The starting design is an antibody Fv that sits across two helical stretches of its target, 6,7-dimethyl-8-ribityllumazine synthase from an unclassified Candidatus Pelagibacter. All structures and outcomes here come from computational prediction, and none has been measured.

Target sequence: MKKNCLIVISNFYQVISNNLLKGTIKILNDNKIKYDLRIVDGCFEIPQLVNILLKRKKYSFCVVLGCIIKGQTPHFSLLSKTVINEIMQISVKYSCPIGYGIISCINKKQAIIRSSGKKNKGAEATKAAISILKNI

Starting design: VH: QVQLVQSGAEVKKPGSSVKVSCKASGGTFSDAATGWVRQAPGQGLEWMGVISLYFEIKDYPQRFQGRVTITADESTATAYMELRSLRSDDTAVYYCARIPIGEEFQGFYDYWGQGTLVTVSS VL: DIQMTQSPSSLSASVGDRVTITCRASDMILNFVNWYQHKPGEAPKLLIYSAKKLHTGVPSRFSGSGSGTDFTLTINNLQPEDFATYYCQQGGLVLTSFGGGTKVEIK

Co-folded model of the target and the binder:
Amino acid sequence: MKKNCLIVISNFYQVISNNLLKGTIKILNDNKIKYDLRIVDGCFEIPQLVNILLKRKKYSFCVVLGCIIKGQTPHFSLLSKTVINEIMQISVKYSCPIGYGIISCINKKQAIIRSSGKKNKGAEATKAAISILKNI
Amino acid sequence: QVQLVQSGAEVKKPGSSVKVSCKASGGTFSDAATGWVRQAPGQGLEWMGVISLYFEIKDYPQRFQGRVTITADESTATAYMELRSLRSDDTAVYYCARIPIGEEFQGFYDYWGQGTLVTVSS
Amino acid sequence: DIQMTQSPSSLSASVGDRVTITCRASDMILNFVNWYQHKPGEAPKLLIYSAKKLHTGVPSRFSGSGSGTDFTLTINNLQPEDFATYYCQQGGLVLTSFGGGTKVEIK
């Protein structure tokens, strides 16, 4: 059975989101995994759309991507915690591994670093989700 | 009114180095990154790298790793691109360009320098 | 790395024509495509960013569209000053790339 991935990405911080996506796609291509891509405006929408889409179609795993920056996002800590908790609950609900590539950053500098090169959190989240699949 | 003024044309021998300067005016230097792009005769635009003092980032295409160094001096608002071990196929017009970091950080090159012709011949 | 493939490499058109230039990314990118105009002896000039947003001072006869992998630049009512080479760019701070260019020649 061919593996397929659902990617849901917030494009609120376009440069950072594109960097995260490049990292994810590189890992998927290296593993010859096909994917569907869905784009939302903000990170709050990500858990809602993932839940809807996983109800409608089976995926081997999902990767969620986005960025939340302190001081530019109202209720930074609350939003960050809420999104993580909701994504974990959805992963358990559908028995679907979800690589978590939504980065919560104190500023744009941190966001660029964590979305670039060897520190690319999109790539790391994708590897983590694939690793979970290897144990089932 | 942002302006980027580059250093003048240069003629170089193979194996030597060239260092092109790009002085920015009409804005705050640290509010933007500087990208470098070249165009060889009859060819398209080729990305050579980027520097951002604000993000503390330098990046280059793999094919230029080890040959190119991009630096910047905030006190003079000047970026530099040095290309080493020159070959005849490095003959090109070299451009610097500004990448704004403001509220809408979108990764586009909004203002470009006038270009610097570097000719590599024996 | 993401490669940007432009087509056509050149075209001829008359003043008043509508021309369309396409750019395809080798992998999915968001709306992260910029378009530039480059005339001989001049520096490149930004036209469109984020696939479809006009840069300040760019005439409304220029428009961009597309998402994912396929993007277009459209010039409506082609003018004599639009004779130039046009480039797409997969935007970003790092690991950006340009298409091969499309030369627009006036008949």
């Amino acid at each position: 059975m061919k593996k397929n991935c659902l990617i849901v990405i917030s494009n609120f911080y376009q440069v950072i989101s594109n960097n995260l996506l490049k990292g994810t796609i590189k890992i998927l291509n290296d593993n010859k995994i096909k994917y569907d891509l869905r784009i939302v405006d903000g990170c709050f929408e990500i858990p809602q759309l993932v839940n809807i889409l996983l109800k409608r179609k089976k995926y081997s795993f999902c990767v969620v991507l986005g960025c939340i920056i302190k001081g530019q996002t109202p209720h930074f800590s609350l939003l960050s915690k809420t999104v993580i908790n909701e994504i974990m609950q959805i992963s358990v609900k559908y028995s679907c591994p979800i690589g978590y590539g939504i980065i919560s950053c104190i500023n744009k500098k941190q966001a660029i670093i964590r979305s670039s090169g060897k520190k690319n959190k999109g790539a790391e989240a994708t590897k983590a989700a694939i690793s979970i699949l290897k144990n089932i | 009114q942002v302006q980027l003024v580059q250093s003048g044309a240069e003629v170089k021998k193979p194996g030597s180095s060239v260092k092109v300067s790009c002085k920015a005016s009409g804005g705050t230097f640290s509010d933007a990154a500087t990208g470098w792009v070249r165009q060889a005769p009859g060819q398209g635009l080729e990305w050579m790298g980027v520097i951002s003092l604000y993000f503390e980032i330098k990046d280059y295409p793999q094919r230029f790793q080890g040959r190119v160094t991009i630096t910047a001096d905030e006190s003079t608002a000047t970026a530099y691109m040095e290309l080493r071990s020159l070959r005849s196929d490095d003959t090109a017009v070299y451009y610097c360009a500004r990448i704004p970091i403001g509220e809408e950080f979108q990764g586009f090159y909004d203002y470009w320098g006038q270009g610097t012709l570097v000719t590599v011949s024996s | 790395d993401i490669q940007m493939t432009q087509s056509p490499s050149s075209l001829s058109a008359s003043v008043g024509d509508r021309v369309t230039i396409t750019c395809r990314a080798s992998d999915m990118i968001l709306n992260f495509v910029n378009w530039y105009q480059h005339k001989p002896g001049e520096a490149p000039k930004l036209l469109i960013y984020s696939a479809k947003k006009l840069h300040t001072g760019v005439p409304s006869r220029f428009s961009g569209s597309g998402s994912g992998t396929d993007f277009t630049l459209t010039i409506n009512n082609l003018q004599p000053e639009d004779f130039a080479t046009y480039y797409c760019q997969q935007g970003g701070l790092v690991l950006t790339s340009f298409g091969g260019g499309t030369k627009v020649e006036i008949k």

Numbering runs sequentially along each chain. The light chain covers the target's helix from Gln14 to Asn29 and the strands beside it. In CDR-L1, Leu30 nestles among the target's Ile9, Leu21 and Ile39, while Met28 lies against its Tyr35 and Leu37. The heavy chain's CDR-H2 and CDR-H3 meet the other helix at Lys108, Lys109 and Ile112.

## Step 1: light-chain 32

Light-chain Phe32, in CDR-L1, rests against the target's Gln14, Val15 and Asn18. Does predicted binding survive F32D intact?

Result: Yes, and it improves, so this variant becomes the current lead. Asp32 hydrogen-bonds to Gln14, and the backbone of light-chain Leu95 gains a hydrogen bond to the target's Lys22. A small polar group may suit this amide-rich patch better than a ring.

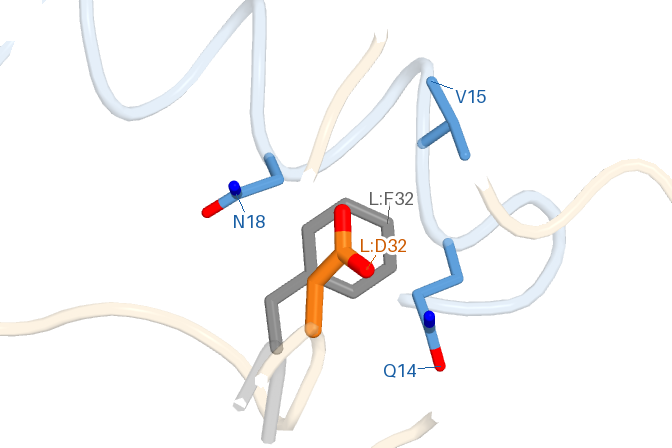
Light-chain F32D beside the target's Gln14, Val15 and Asn18, with the old side chain in gray, the new one in orange and target residues in blue. These views use one predicted model apiece and draw its polar contacts as dashes; the text counts only contacts that most of the models share.

## Step 2: heavy-chain 55

Heavy-chain Phe55, in CDR-H2, lies against the target's Lys108, Lys109 and Ile112. Should we prioritize F55D when choosing which binders to make?

Result: No, predicted binding falls sharply, and no reliable pose emerges. Aspartate might seem a natural partner for lysines, but the ring probably matters because it covers their hydrocarbon stems and Ile112.

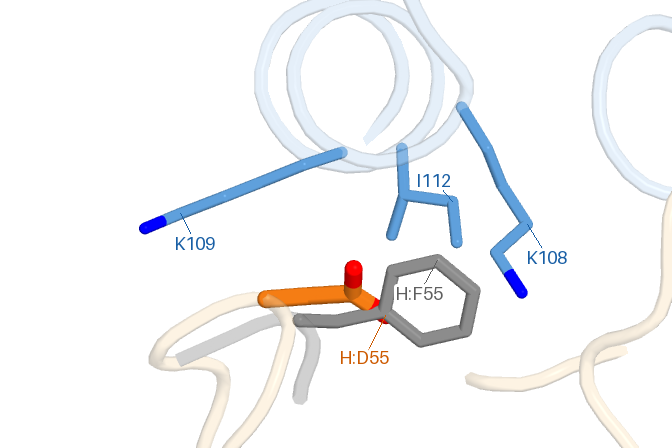
Heavy-chain F55D with the target's Lys108, Lys109 and Ile112.

## Step 3: light-chain 50, 90 and 96

Light-chain Ser50 hydrogen-bonds to the target's Gln14. In CDR-L3, Gln90 hydrogen-bonds to the target's Lys22, which Thr96 only grazes. Does S50L+Q90Y+T96W strengthen or weaken the modelled complex?

Result: It weakens it greatly, leaving the binder's placement uncertain. Replacing hydrogen-bonding side chains with bulkier ones may both remove polar partners and crowd Lys22, though no single substitution can be blamed.

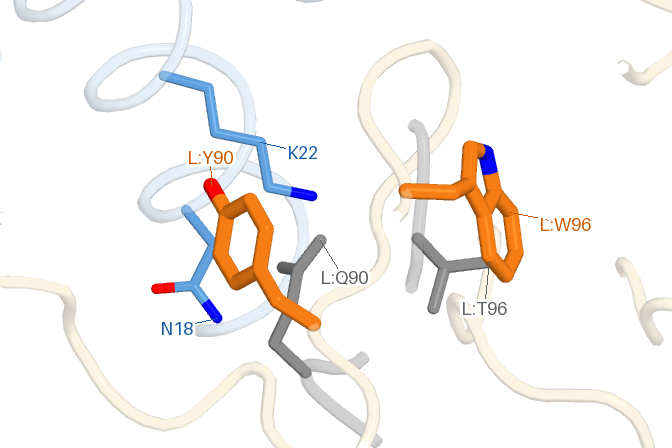
Light-chain Q90Y+T96W with the target's Asn18 and Lys22.

## Step 4: light-chain 92

Light-chain Gly92, in CDR-L3, just brushes the target's Val15. Could G92L boost affinity?

Result: No, predicted binding drops steeply, and the model cannot settle on a pose. The loop may have no room for a side chain here, or may need a backbone shape that glycine allows.

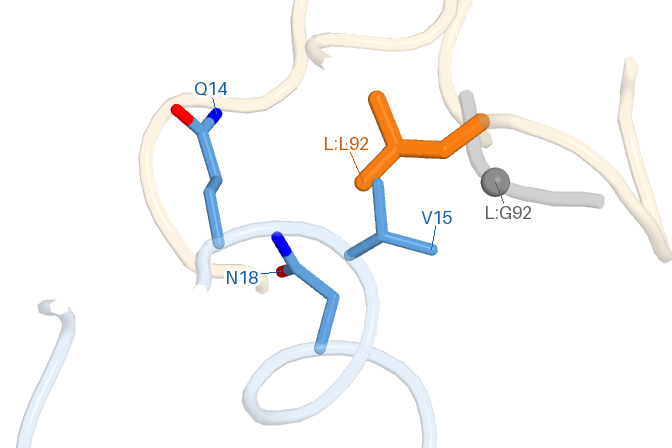
Light-chain G92L with the target's Gln14, Val15 and Asn18.

## Step 5: heavy-chain 54

In the current lead, heavy-chain Tyr54 of CDR-H2 makes only faint contact with the target's Lys109. Does predicted binding survive Y54W intact?

Result: No, it weakens greatly. Trp54 forms a backbone hydrogen bond to Lys109, and light-chain Leu30 and Asn31 gain backbone bonds to the target's Asn18 and Gln14. However, Asn31 loses its earlier hydrogen bonds to Asn11 and Gln14, and light-chain Asp32 loses its bond to Gln14. Such distant changes suggest that the larger ring shifts the whole Fv.

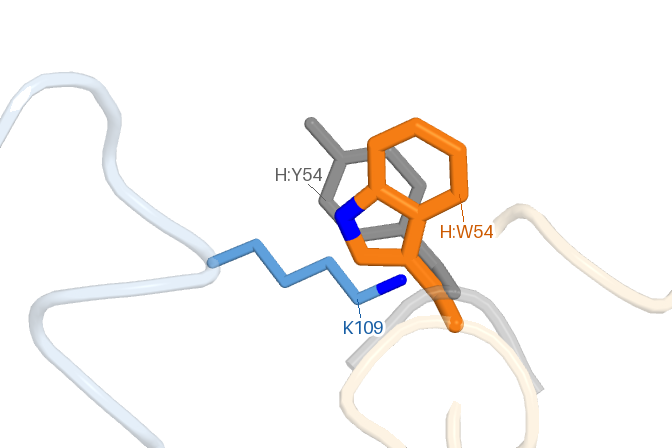
Heavy-chain Y54W with the target's Lys109.

## Step 6: heavy-chain 105, light-chain 93 and 94

Heavy-chain Phe105, in CDR-H3, packs against the target's Val15 and Ile112, which light-chain Leu93 only skims. The backbone of light-chain Val94 hydrogen-bonds to the target's Lys22. Should we prioritize heavy-chain F105L with light-chain L93I+V94T?

Result: Yes, predicted binding rises, and all three carry forward. Leu105 reaches the target's Tyr13, Ile16 and Lys108 and makes a backbone-to-backbone hydrogen bond with Val15. Ile93 packs against Val15, and Thr94 lightly touches Asn19. Branched aliphatic side chains may fit better here, but the credit belongs to the set. The gain comes although light-chain Asn31 and Asp32 lose their hydrogen bonds to Gln14.

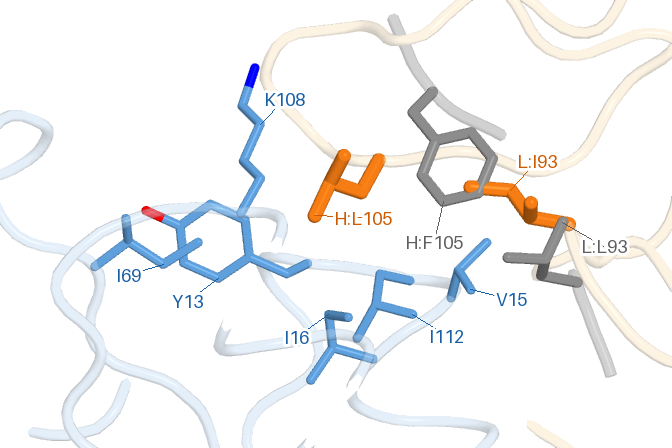
Heavy-chain F105L and light-chain L93I with target residues including Tyr13, Val15, Ile16, Lys108 and Ile112.

## Step 7: light-chain 32

Light-chain Asp32 now leans against the target's Gln14. Does D32R strengthen or weaken the modelled complex?

Result: It weakens it severely, and no trustworthy pose is found. Arginine is probably too long for the site, and its positive charge may be unwelcome on a lysine-rich target.

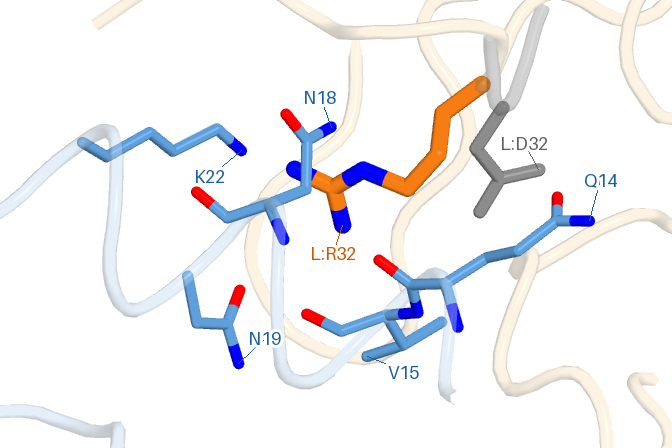
Light-chain D32R, laid onto the earlier design's pose, with the target's Gln14, Val15, Asn18, Asn19 and Lys22.

## Step 8: light-chain 95

Light-chain Leu95, in CDR-L3, hydrogen-bonds to the target's Lys22 through its backbone. Could L95G boost affinity?

Result: Yes, binding is predicted to improve, and Gly95 joins the current lead. The backbone bond, which needs no side chain, remains. The contacts do not explain the gain, though glycine may let the loop settle more comfortably.

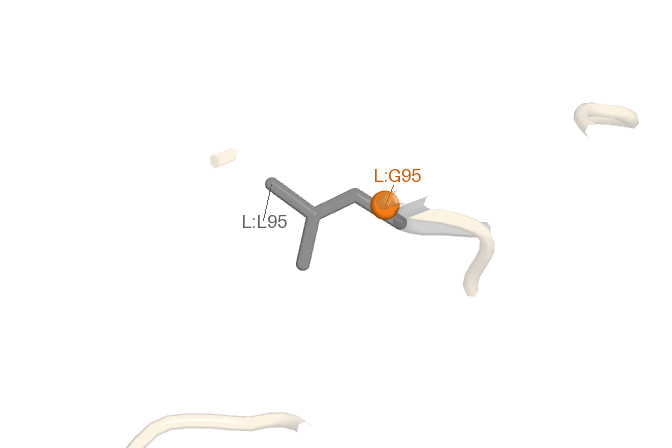
Light-chain L95G, with no target residue close enough to be drawn.

## Step 9: heavy-chain 99, light-chain 96

Neither heavy-chain Ile99, in CDR-H3, nor light-chain Thr96 keeps consistent contact with the target. Does predicted binding survive heavy-chain I99L with light-chain T96L?

Result: Yes, and it improves, so both are kept. Leu99 stays off the target and Leu96 merely grazes its Lys22, but CDR-H2 rearranges. Heavy-chain Glu56 moves its salt bridge from the target's Lys109 to Lys119 and packs against Ile113, while Tyr54 settles onto Lys109 and Phe55 leaves Lys108. The pair probably acts indirectly, through how the loops are supported.

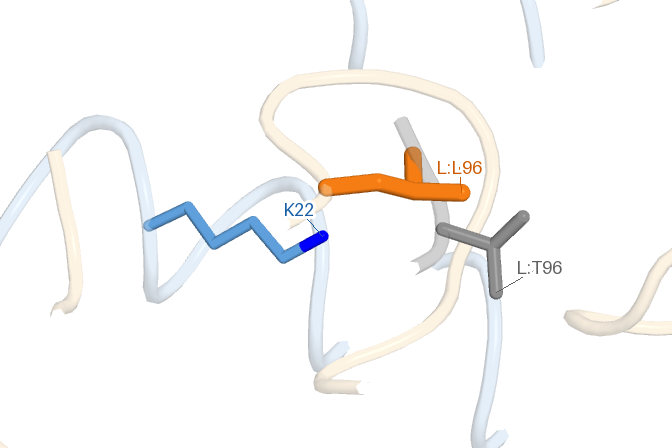
Light-chain T96L with the target's Lys22.

## Step 10: heavy-chain 54 and 105

Heavy-chain Tyr54 packs against the target's Lys109 and forms a backbone hydrogen bond to it. Heavy-chain Leu105 now covers the target's Val15, Ile16 and Ile112. Should we prioritize Y54S+L105G?

Result: No, predicted binding falls. Ser54 keeps only the backbone bond, and Gly105 scarcely reaches Val15 and Lys108. Light-chain Ile93 and Thr94 also lose their hold on the target's Asn19. Lost nonpolar packing is the likely cost, though the two substitutions cannot be separated.

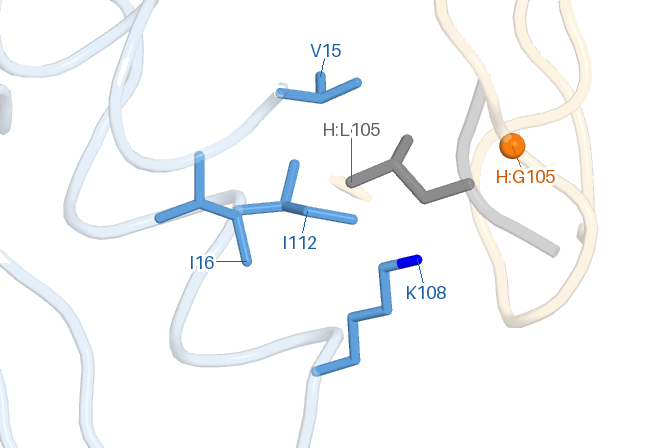
Heavy-chain L105G with the target's Val15, Ile16, Lys108 and Ile112.

## Step 11: heavy-chain 56 and 107, light-chain 96

Heavy-chain Glu56 pairs with the target's Lys119 and rests on Ile113. Heavy-chain Gly107 brushes the target's Val15, and light-chain Leu96 its Lys22. Does heavy-chain E56Q+G107R with light-chain L96P strengthen or weaken the modelled complex?

Result: It weakens it greatly. Gln56 cannot form the salt bridge, and Pro96 makes no lasting contact. Arg107 packs against Val15 and hydrogen-bonds to Asn19, but brings positive charge close to Lys22. Light-chain Ser50 lets go of Gln14, and Ile93 of Asn19. Poorer charge matching and a proline-constrained loop could each contribute.

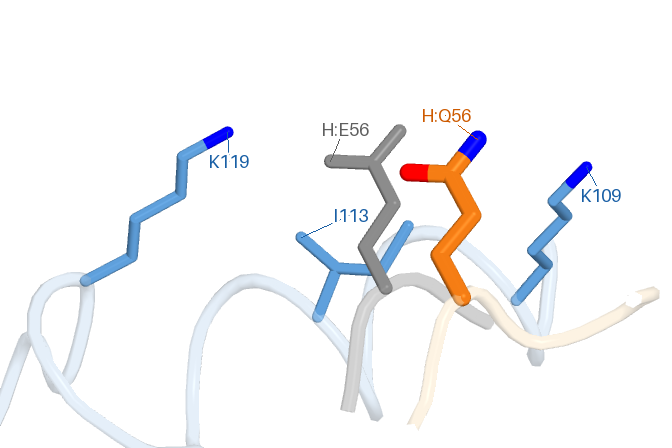
Heavy-chain E56Q with the target's Lys109, Ile113 and Lys119.

## Step 12: light-chain 32

In the current lead, light-chain Asp32 sits against the target's Asn18. Could D32F boost affinity?

Result: No, it is predicted to reduce binding sharply. The ring again touches Gln14, Val15 and Asn18, but heavy-chain Leu105 loses the target's Ile16, and light-chain Ser50 loses its hydrogen bond to Gln14. Bulk here seems to displace useful contacts nearby.

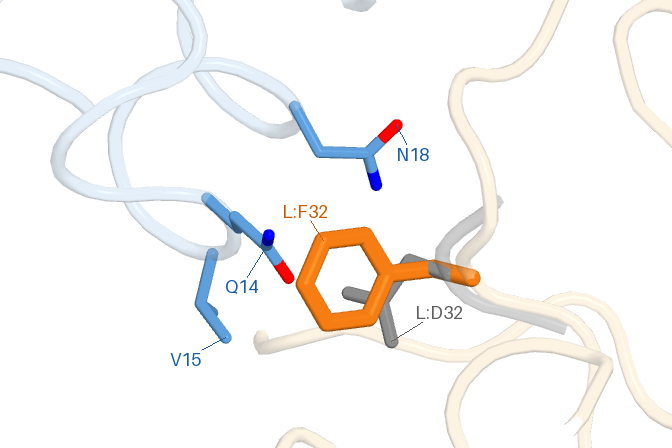
Light-chain D32F with the target's Gln14, Val15 and Asn18.

## Step 13: light-chain 32

Histidine offers a polar ring where light-chain Asp32 meets the target's Asn18. Does predicted binding survive D32H intact?

Result: No, it weakens, though less than with phenylalanine. His32 packs against Gln14, Val15 and Asn18 and hydrogen-bonds to the backbone of Gln14, yet the same heavy-chain Leu105 and light-chain Ser50 contacts disappear. Polarity may soften the cost of a ring without removing it.

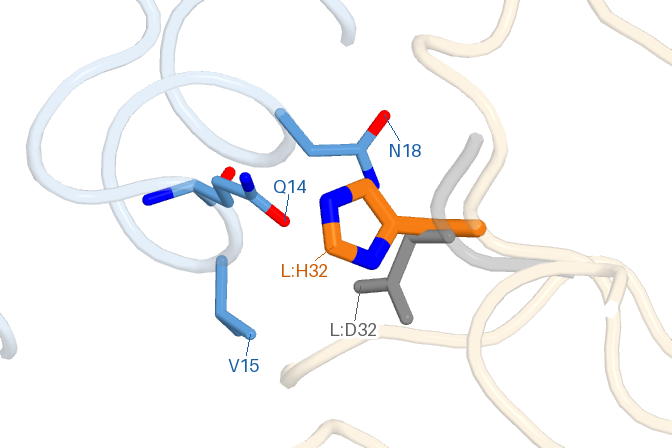
Light-chain D32H with the target's Gln14, Val15 and Asn18.

## Step 14: heavy-chain 55, light-chain 32

Heavy-chain Phe55 covers the target's Lys109 and Ile112, and light-chain Asp32 touches its Asn18. Should we prioritize heavy-chain F55W with light-chain D32N?

Result: No, predicted binding declines. Asn32 keeps the Asn18 contact, and Trp55 extends to Lys108. Heavy-chain Glu56 swings from Lys119 back to Lys109, heavy-chain Tyr54 stops packing there, and light-chain Ile93 loses its backbone bond to Asn19. Either the larger ring or the missing negative charge could be responsible.

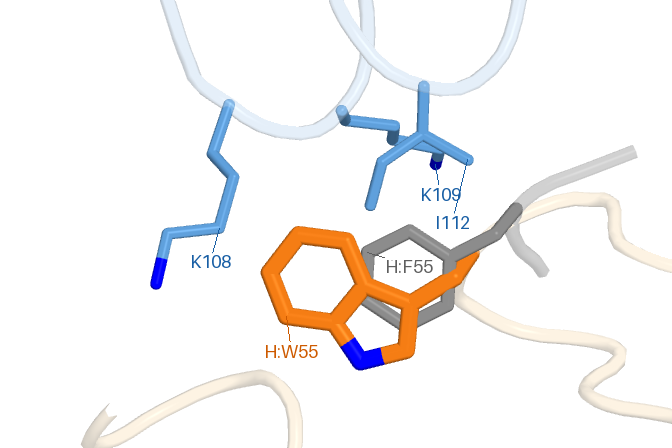
Heavy-chain F55W with the target's Lys108, Lys109 and Ile112.

## Step 15: light-chain 91

The backbone of light-chain Gly91, in CDR-L3, hydrogen-bonds to the target's Lys22. Does G91A strengthen or weaken the modelled complex?

Result: It weakens it. Ala91 keeps the bond, so the contacts offer no explanation. Even a methyl group may strain this glycine-rich loop.

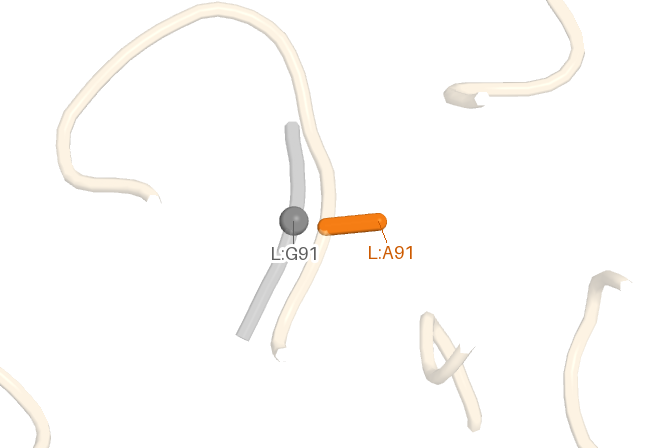
Light-chain G91A, with no target residue close enough to be drawn.

## Step 16: light-chain 27

Light-chain Asp27, in CDR-L1, packs against the target's Ile25 and hydrogen-bonds to its Asn29 and Tyr35. Could D27G boost affinity?

Result: No, predicted binding stays about level, and the current lead keeps Asp27. Gly27 hardly touches Tyr35, and light-chain Met28 loses its packing there. These contacts at the rim apparently add little, perhaps because water satisfies the polar groups equally well.

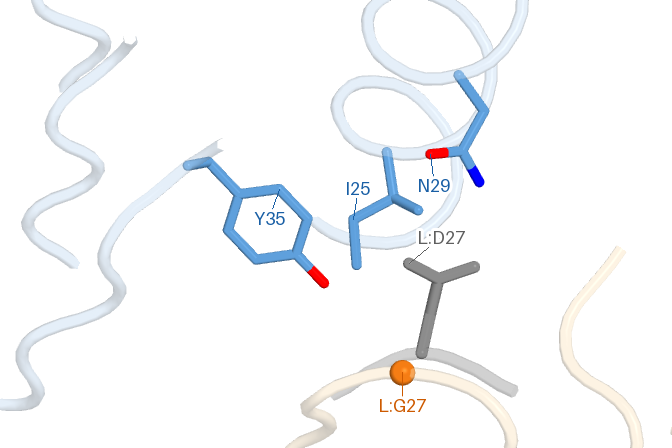
Light-chain D27G with the target's Ile25, Asn29 and Tyr35.

## Step 17: heavy-chain 55

Heavy-chain Phe55 still rests on the target's Lys109 and Ile112. Does predicted binding survive F55I intact?

Result: No, it weakens. Ile55 touches the same residues, but heavy-chain Glu56 loses Ile113 and its salt bridge to Lys119, and heavy-chain Ile57 leaves Ile112. Being hydrophobic seems insufficient here, as the phenyl ring's size and shape may also position its neighbours.

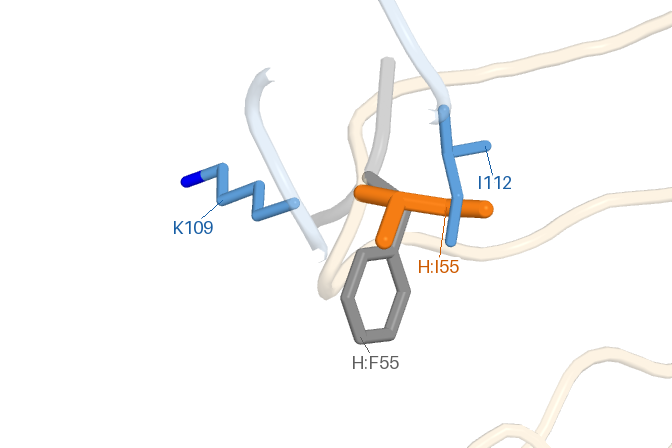
Heavy-chain F55I with the target's Lys109 and Ile112.

## What this target wants

The best design is the one from step 9, carrying heavy-chain I99L+F105L and light-chain F32D+L93I+V94T+L95G+T96L. It is predicted to bind far better than the start, with a confidently modelled interface.

Final design: VH: QVQLVQSGAEVKKPGSSVKVSCKASGGTFSDAATGWVRQAPGQGLEWMGVISLYFEIKDYPQRFQGRVTITADESTATAYMELRSLRSDDTAVYYCARLPIGEELQGFYDYWGQGTLVTVSS VL: DIQMTQSPSSLSASVGDRVTITCRASDMILNDVNWYQHKPGEAPKLLIYSAKKLHTGVPSRFSGSGSGTDFTLTINNLQPEDFATYYCQQGGITGLSFGGGTKVEIK

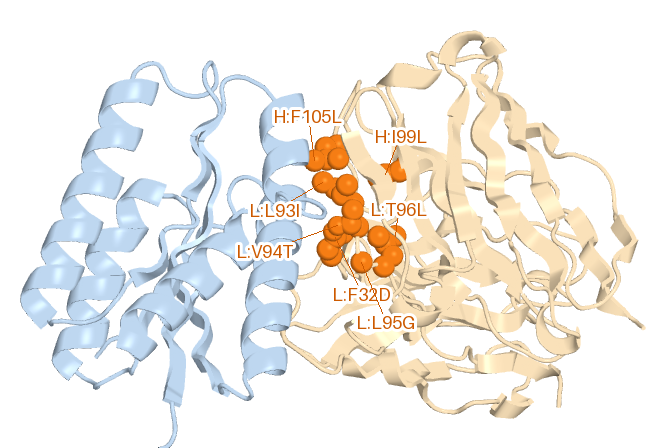
The whole final complex, with the target in pale blue, the binder in pale orange and side chains that differ from the start as orange spheres.

On the heavy chain, the predictions favor Tyr54 and Phe55 over the target's Lys109 and Ile112, with both larger and smaller replacements faring worse. They also favor designs with acidic Glu56 near Lys119 and aliphatic Leu105 on Val15, Ile16 and Ile112, although those positions change only alongside others.

On the light chain, they favor a small acidic residue at 32 and glycine at 91, 92 and 95. The target's Lys22 is held by Gln90 and the CDR-L3 backbone, its Asn19 by Ile93 and Thr94, and its Gln14 by Ser50. Leu30 fills the hydrophobic patch around the target's Ile9, Leu21 and Ile39, but is never varied, while Asp27 appears dispensable.

The predictions argue against rings or arginine at light-chain 32, added bulk at light-chain 91 and 92, aspartate at heavy-chain 55 and, more tentatively, positive charge near the target's Lys22.